# Fitting an antibody to a helix-turn-helix protein

A small helical protein poses an awkward problem for an antibody: its greasy side chains sit among polar and charged ones, so covering the first risks burying the second without a partner. The target here is a helix-turn-helix protein from Cyanobacteriota, possibly one domain of a longer chain, and the binder is an antibody Fv. All structures and binding effects below are computed predictions, not experimental findings.

Target sequence: MGKAGQALKKVLETYEISQNQLAVIMQTARSNVHRWINETRDPTAEAVLEIRDGLERINPNAAKDFIKLYLGDSVEEY

Starting antibody: VH: QVQLKESGPGLVAPSQSLSITCTVSGFSLTRVYVHWVRQPPGKGLEWLGMMNKFDEEQYNSALKSRLSISKDNSKSQVFLKMNSLQTDDTAMYYCASTSPESPYYMAYWGQGTSVTVSS VL: DIVMTQSPSSLAMSVGQKVTMNCKSSQSLLFKQIKKNFLAWYQQKPGQSPKLLIYFASTRESGVPDRFIGSGSGTDFTLTISSVEAEDLADYFCQQSYEPSKTFGGGTKVEIK

Structure prediction before any mutation:
């Protein structure tokens, strides 16, 4: 499970959003959402943007937390 | 000024394949979903499938084994292929796209191309 | 697949009359988290391509006259033309956008007497 998939899984659990609900709002196959969460390869950069936009349509806080979890650890203290 | 235009063969013999090209102008194919819809003469609309922004296809489950959708982003073209045509595949074939702002509805439609399947 | 059923199959009205047509889905189209019904209505005039009229069950597309009113929720939806005009002669189709695999209703043909 890649870093974006881990962030997505946590956000879906935290906000009680099902994989099917995300697939509906994104207009994508449920199997794609399942793959992003359960496989070692992350979604593409374009798919990450679409995941953010889909989460935004459901709950803006979920979208913010997804980005924070995905990118927030990329800035390290010296 | 979004425009979609279908281009197809017009007449096709039974058991042969159909190929239709949808040329899209006014926005990038990376920003929209493109759908294929057909309408037999005097009948309703039947959704055939779509190409989404993730380069993923979805198909009408009853027709899935005969359908293929692909695209060429650099040419702004989406392609429909349908195999094993029969006379009841005679219809007007449309391509339609979503807007960049909303993926849920077919906001823009081509004029359609007529396909007749006849011996 | 979600089955869409429209009624009536056809109707005829005089100019100025109220037109009502119905669309029923085999599953709820309501996405509860955003309180939106994933249903669209399309108009197809004779010899023309379909045109989007209504999305999210009740929101008119830009340029669509106020006389077109979409309503309903869940599995039962209605398109109303509050005062029909001669130019409204068309077939009307509902379509679910809840699943990626789209389905249309069978259509309602509106004729003007």
């Amino acid at each position: 499970m890649g870093k974006a998939g881990q962030a997505l899984k946590k956000v879906l659990e935290t906000y009680e959003i099902s994989q099917n609900q995300l697939a509906v709002i994104m207009q994508t196959a449920r199997s794609n959402v399942h793959r992003w969460i359960n496989e070692t390869r992350d979604p593409t950069a374009e798919a990450v943007l679409e995941i953010r936009d889909g989460l935004e349509r459901i709950n803006p806080n979920a979208a913010k937390d997804f980005i924070k979890l995905y990118l927030g650890d990329s800035v390290e203290e010296y | 000024q979004v425009q979609l235009k279908e281009s197809g063969p017009g007449l096709v013999a039974p058991s042969q394949s159909l190929s239709i090209t949808c040329t899209v102008s006014g926005f990038s194919l990376t920003r929209v979903y493109v759908h294929w819809v057909r309408q037999p003469p005097g009948k309703g609309l039947e959704w055939l499938g779509m190409m989404n922004k993730f380069d993923e296809e979805q198909y009408n489950s009853a027709l899935k084994s005969r359908l293929s959708i692909s695209k060429d982003n650099s040419k702004s073209q989406v392609f429909l292929k349908m195999n094993s045509l029969q006379t009841d595949d005679t219809a007007m074939y449309y391509c339609a796209s979503t807007s960049p702002e909303s993926p849920y509805y077919m906001a823009y439609w081509g004029q359609g191309t007529s396909v007749t399947v006849s011996s | 697949d979600i089955v869409m059923t429209q009624s009536p199959s056809s109707l005829a009205m005089s100019v100025g009359q109220k037109v009502t047509m119905n669309c029923k889905s085999s599953q709820s189209l309501l996405f509860k988290q955003i309180k939106k019904n994933f249903l669209a209505w399309y108009q197809q005039k004779p010899g023309q391509s379909p045109k989007l009229l209504i999305y999210f069950a009740s929101t008119r597309e830009s340029g669509v006259p106020d006389r077109f009113i979409g309503s309903g929720s869940g599995t039962d939806f209605t398109l109303t033309i509050s005062s029909v005009e001669a130019e409204d002669l068309a077939d009307y189709f509902c379509q679910q956008s809840y699943e990626p695999s789209k389905t249309f209703g069978g259509g309602t043909k509106v004729e003007i007497k």

Numbering runs sequentially along each chain. Each mutant is compared with the parent sequence, the best design so far, and its substitutions are kept only where stated.

## Heavy-chain F54Y/Y104W

F54, in CDR-H2, rests against target M26, T28, A47 and E50. Y104, in CDR-H3, covers target I25, Q27 and R57, hydrogen-bonding to R57 and the I25 backbone. What is the expected affinity change for F54Y/Y104W?

Prediction: A decrease. Y54 hydrogen-bonds to E50 but leaves its other neighbours, while W104 loses only the R57 hydrogen bond. Either could be responsible.

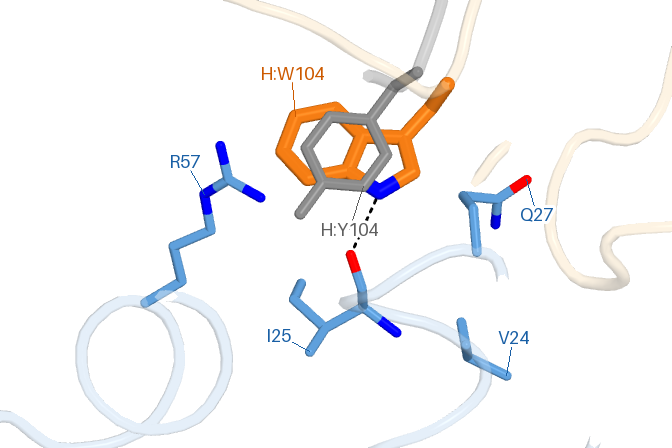
Heavy-chain Y104W, old side chain gray and new one orange, with target V24, I25, Q27 and R57 in blue. In every panel, a dashed line is a polar contact in that particular model; the text follows the consensus of the predictions, so the two can differ.

## Light-chain F31H

F31, in CDR-L1, touches target Q21, V24, I25 and I58. Does F31H do anything to binding at all?

Prediction: Yes, it strengthens it. Histidine gives up I58, keeps the other contacts and hydrogen-bonds to the Q21 backbone. Light-chain Q33 also bonds to the target E16 backbone. A compact polar ring seems to suit this partly polar helix face. F31H joins the parent sequence.

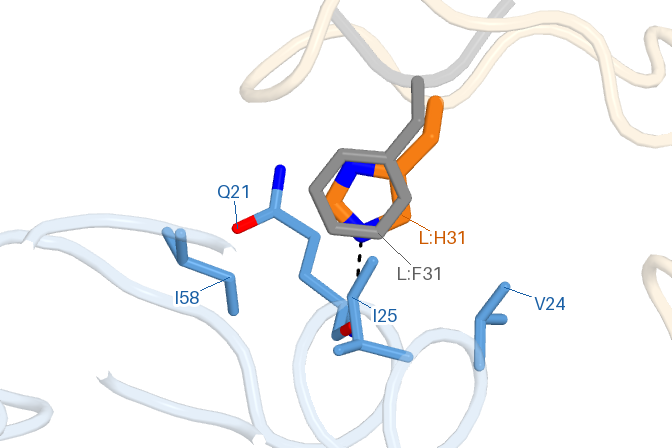
Light-chain F31H with target Q21, V24, I25 and I58.

## Light-chain F38Y/Y98R

F38, in CDR-L1, and Y98, in CDR-L3, both lean on target V24. Gain, loss or no change from F38Y/Y98R?

Prediction: A large loss. No reliable binding arrangement emerges. Adding a hydroxyl and a charge around valine may be costly, but the two effects cannot be separated.

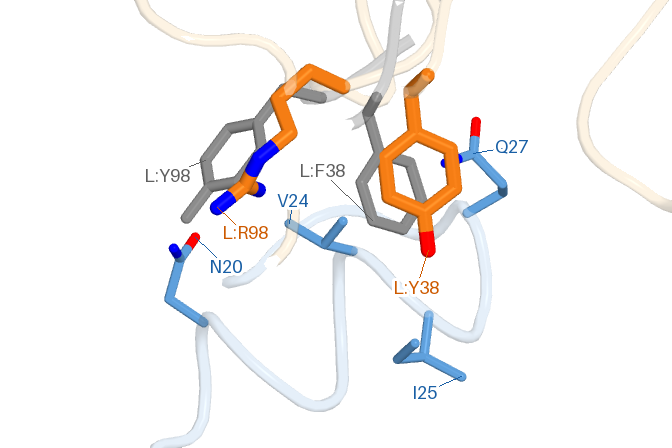
Light-chain F38Y/Y98R with target N20, V24, I25 and Q27.

## Heavy-chain F54L

In the current parent sequence, F54 contacts target T28 and E50. How is affinity expected to change with F54L?

Prediction: An increase. Leucine settles against E46, A47 and E50, and heavy-chain N52 gains a hydrogen bond to the target Q27 backbone, although heavy-chain K53 loses its salt bridge to E50. A smaller, branched hydrophobe probably fits this helix better. F54L is kept.

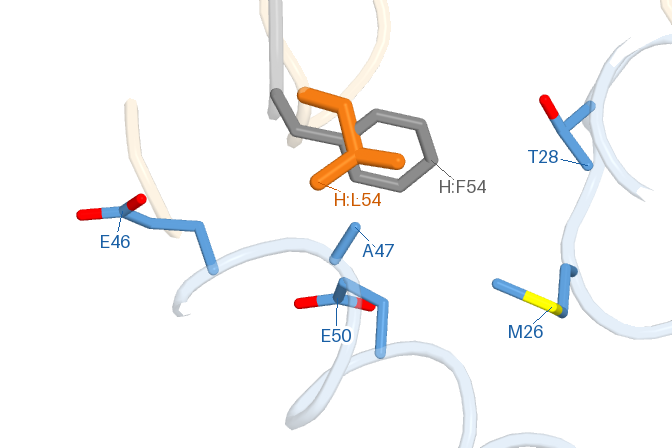
Heavy-chain F54L with target M26, T28, E46, A47 and E50.

## Light-chain Y98W

Y98 lies against target V24. Does the larger ring of Y98W affect binding?

Prediction: Not really, it's neutral. Tryptophan covers the same valine, and a new contact between light-chain P100 and target Q27 brings no clear benefit.

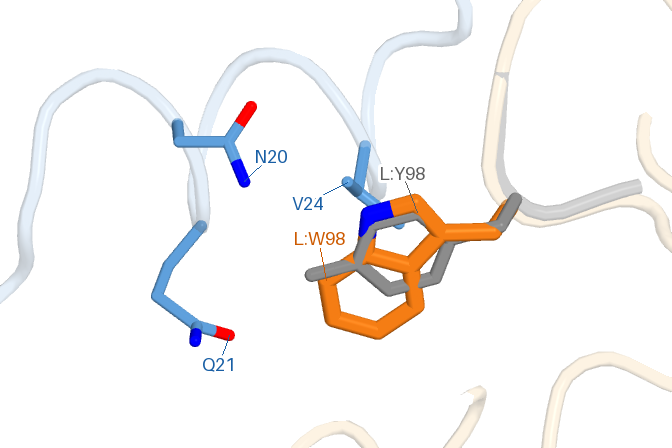
Light-chain Y98W with target N20, Q21 and V24.

## Heavy-chain N52E

N52, in CDR-H2, hydrogen-bonds to the target Q27 backbone. Gain, loss or no change from N52E?

Prediction: No change. Glutamate bonds to target T28 instead, while heavy-chain E56 swaps T28 for a salt bridge with target R35. The K53 bridge to E50 also returns. These polar trades apparently cancel.

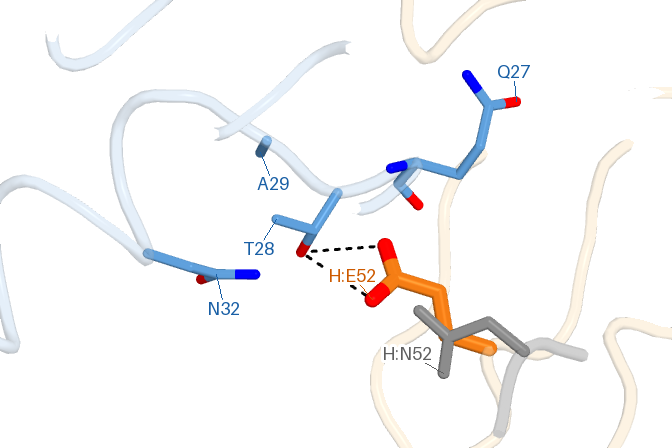
Heavy-chain N52E with target Q27, T28, A29 and N32.

## Heavy-chain Y104R

Y104 covers target I25 and Q27 and hydrogen-bonds to R57 and the I25 backbone. What should Y104R do to affinity?

Prediction: A large decrease. Arginine bonds to the V24 and I25 backbones but loses R57 and the packing against I25. Light-chain S97 also lets go of Q27. Replacing a ring with a positive charge near target R57 is the likely problem.

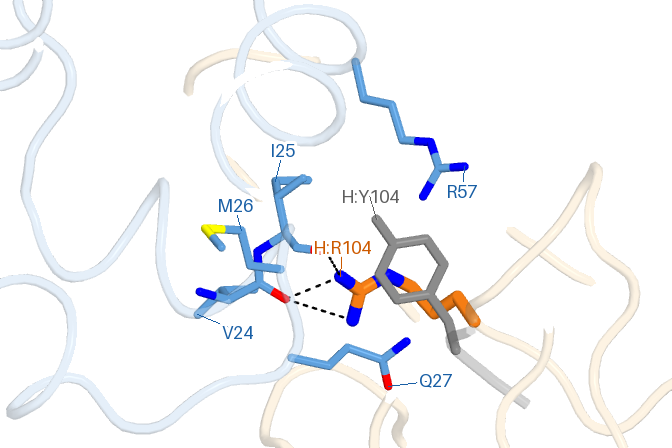
Heavy-chain Y104R with target V24, I25, M26, Q27 and R57.

## Light-chain Y98L

Y98 offers target V24 an aromatic surface. Does the aliphatic Y98L alter binding?

Prediction: Not appreciably. Leucine also touches V24, suggesting that the valine needs cover but not necessarily a ring.

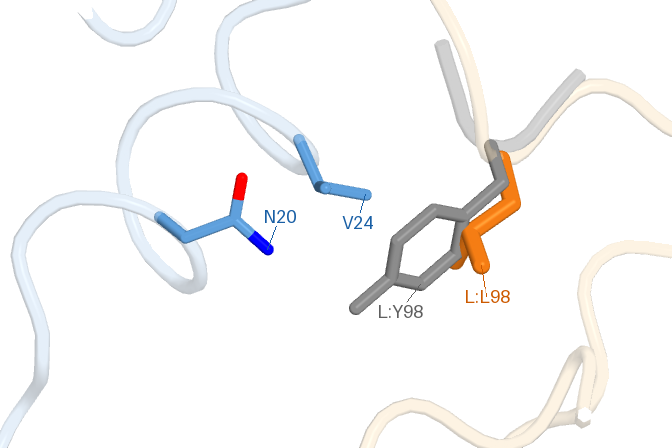
Light-chain Y98L with target N20 and V24.

## Light-chain P100L

P100, in CDR-L3, only grazes target T28 and A29. Gain, loss or no change from P100L?

Prediction: No change. Leucine makes fuller contact with Q27, T28 and A29, and the contacts do not explain why that earns nothing.

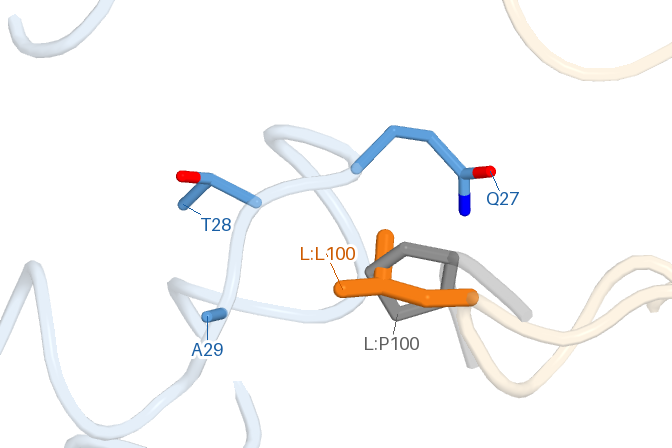
Light-chain P100L with target Q27, T28 and A29.

## Heavy-chain Y104F

The Y104 side chain hydrogen-bonds to target R57 and the I25 backbone. What affinity change is expected when Y104F removes its hydroxyl?

Prediction: None to speak of. Both bonds disappear, as does the one from heavy-chain N52 to Q27, but phenylalanine sits against I25, Q27 and R57. The ring seems to matter more than the hydroxyl.

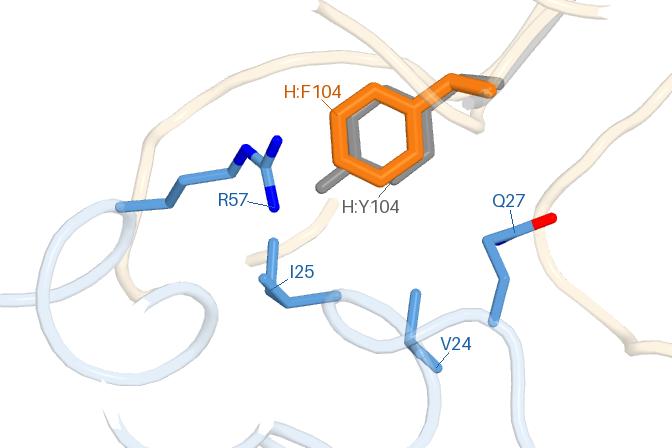
Heavy-chain Y104F with target V24, I25, Q27 and R57.

## Heavy-chain Y104H

Y104 spreads a six-membered ring over target I25 and Q27. Does Y104H make any difference to binding?

Prediction: Yes, it weakens it. Histidine still touches both, but loses the hydrogen bonds and all contact with R57. Since phenylalanine manages without those bonds, this ring is probably too small or too polar.

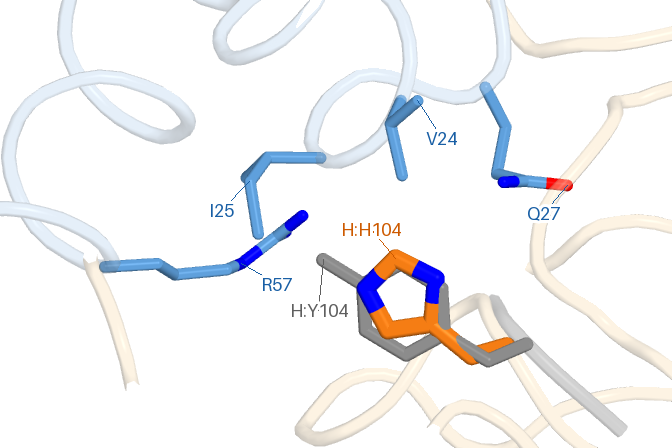
Heavy-chain Y104H with target V24, I25, Q27 and R57.

## Light-chain Y98F

Y98 meets target V24 without hydrogen-bonding to the target. Gain, loss or no change from Y98F?

Prediction: No change. Phenylalanine preserves the contact, so the hydroxyl looks dispensable.

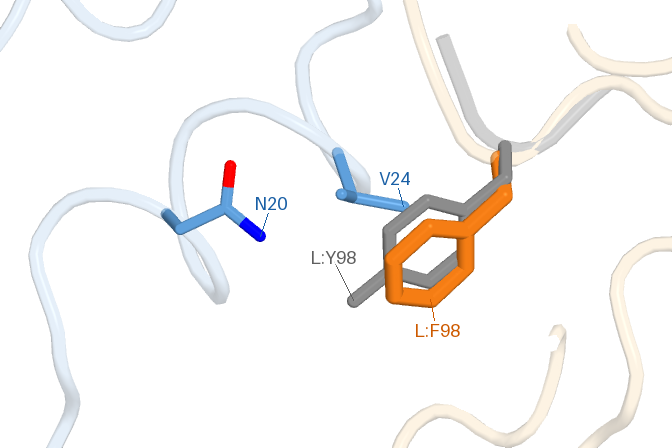
Light-chain Y98F with target N20 and V24.

## Light-chain H31R

H31 nestles against target Q21, V24 and I25 and bonds to the Q21 backbone. What is the expected effect of H31R on affinity?

Prediction: A large decrease. The complex has no dependable structure, so contacts cannot be read. A long, charged side chain plausibly fits badly where phenylalanine and histidine both sit.

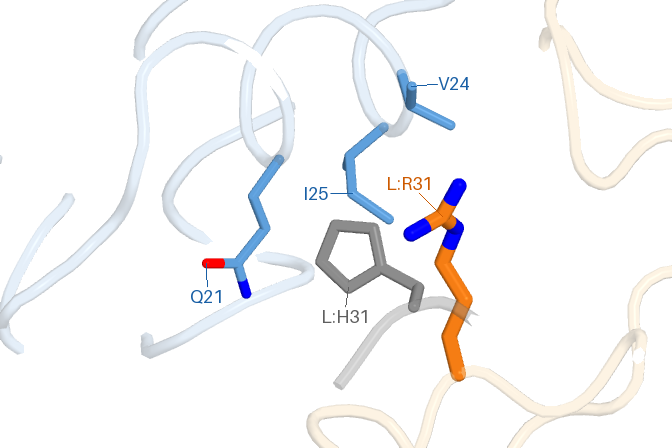
Light-chain H31R with target Q21, V24 and I25.

## Heavy-chain Y104I with light-chain Y98R

Y104 contacts target I25, Q27 and R57, and Y98 covers target V24. Does Y104I/Y98R change binding?

Prediction: Yes, it weakens it. Isoleucine retains only Q27, and arginine just brushes N20 and V24. Light-chain H31 loses I25 and trades its Q21 bond for one to N20. Poorer cover of V24 and I25 is a plausible cause, though neither substitution can be singled out.

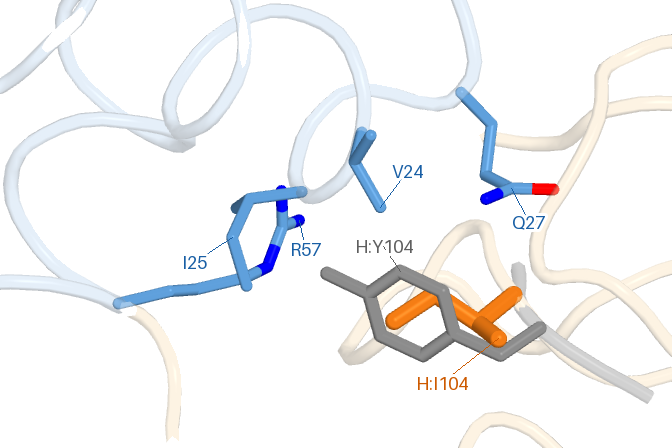
Heavy-chain Y104I with target V24, I25, Q27 and R57.

## Heavy-chain Q58F with light-chain Y98W

Q58, in CDR-H2, has no lasting contact with the target, while Y98 touches target V24. Gain, loss or no change from Q58F/Y98W?

Prediction: Gain. F58 lies against target T28 and A29, and heavy-chain E56 gains a bond to the A29 backbone. W98 keeps V24 and bonds to Q27 through its own backbone. Because Y98W alone is neutral, the new cover from F58 is the likelier cause, though the two may cooperate. Both enter the parent sequence.

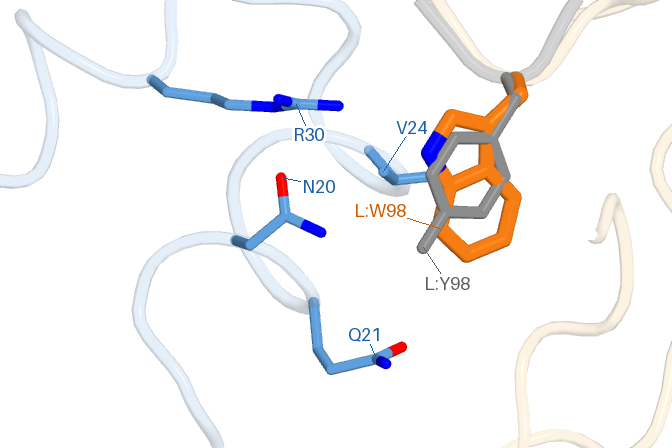
Light-chain Y98W with target N20, Q21, V24 and R30.

## Light-chain K102R

K102, in CDR-L3, hydrogen-bonds to target Q27. How should affinity respond to K102R?

Prediction: No change to speak of. Arginine keeps that bond, so either donor seems to serve, despite a few losses elsewhere, including the bond from light-chain W98 to Q27.

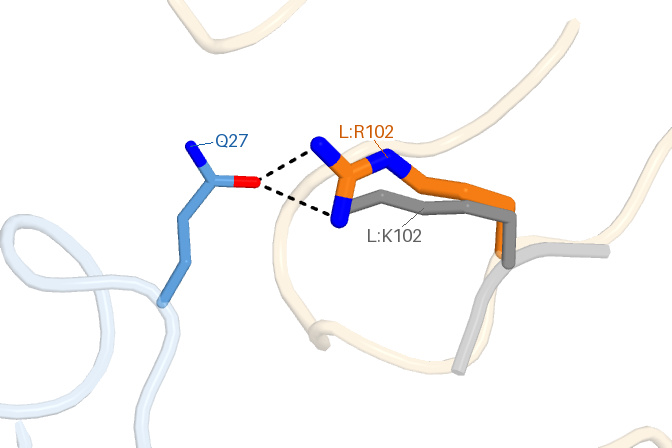
Light-chain K102R with target Q27.

## Heavy-chain Y104W

Y104 now covers target I25 and Q27 and bonds to the I25 backbone. Does Y104W by itself do anything to binding?

Prediction: Not really, it's neutral. Tryptophan keeps these contacts and reaches R57, consistent with a preference for large aromatic rings. This hints that F54Y hurts the first mutant, although the parent sequence differs.

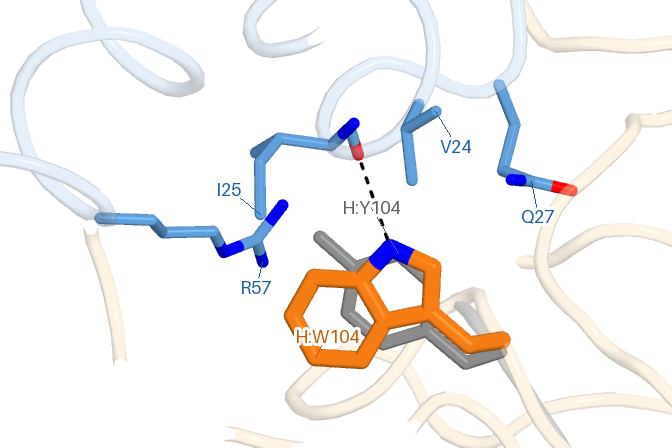
Heavy-chain Y104W with target V24, I25, Q27 and R57.

## What this target wants

The best design combines heavy-chain F54L/Q58F with light-chain F31H/Y98W. Its interface is confidently modelled, and it is predicted to bind far better than the starting antibody.

Final antibody: VH: QVQLKESGPGLVAPSQSLSITCTVSGFSLTRVYVHWVRQPPGKGLEWLGMMNKLDEEFYNSALKSRLSISKDNSKSQVFLKMNSLQTDDTAMYYCASTSPESPYYMAYWGQGTSVTVSS VL: DIVMTQSPSSLAMSVGQKVTMNCKSSQSLLHKQIKKNFLAWYQQKPGQSPKLLIYFASTRESGVPDRFIGSGSGTDFTLTISSVEAEDLADYFCQQSWEPSKTFGGGTKVEIK

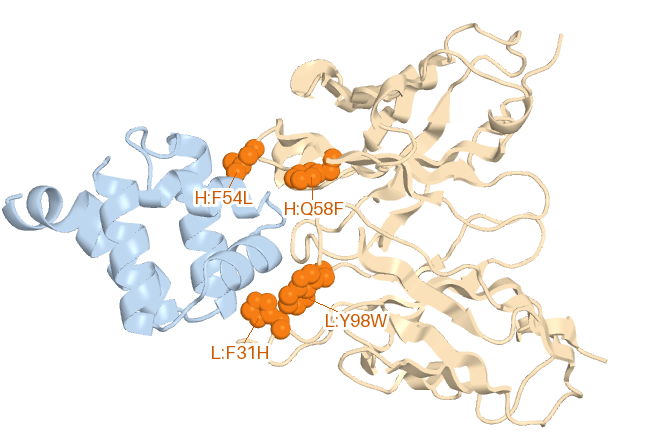
The final complex, target pale blue and binder pale orange, with side chains that differ from the start as orange spheres.

The predictions favor covering target V24, I25 and the Q27 to A29 loop while supplying hydrogen bonds to the nearby backbone. Light-chain 31 does best with histidine, which does both jobs beside Q21. Heavy-chain 104 needs a large aromatic over I25 and Q27, whether tyrosine, phenylalanine or tryptophan. Light-chain 98 accepts any of those, or leucine, against V24.

In CDR-H2, the models prefer leucine at heavy-chain 54, against target E46, A47 and E50, and phenylalanine at heavy-chain 58, over T28 and A29, the latter seen only alongside light-chain W98. Lysine or arginine at light-chain 102 can partner target Q27.

The predictions argue against arginine at light-chain 31 and against arginine or histidine at heavy-chain 104. Arginine at light-chain 98 and tyrosine at heavy-chain 54 are also suspect, though they appear only in double mutants. Extra salt bridges, as with heavy-chain N52E, bring no predicted gain in themselves.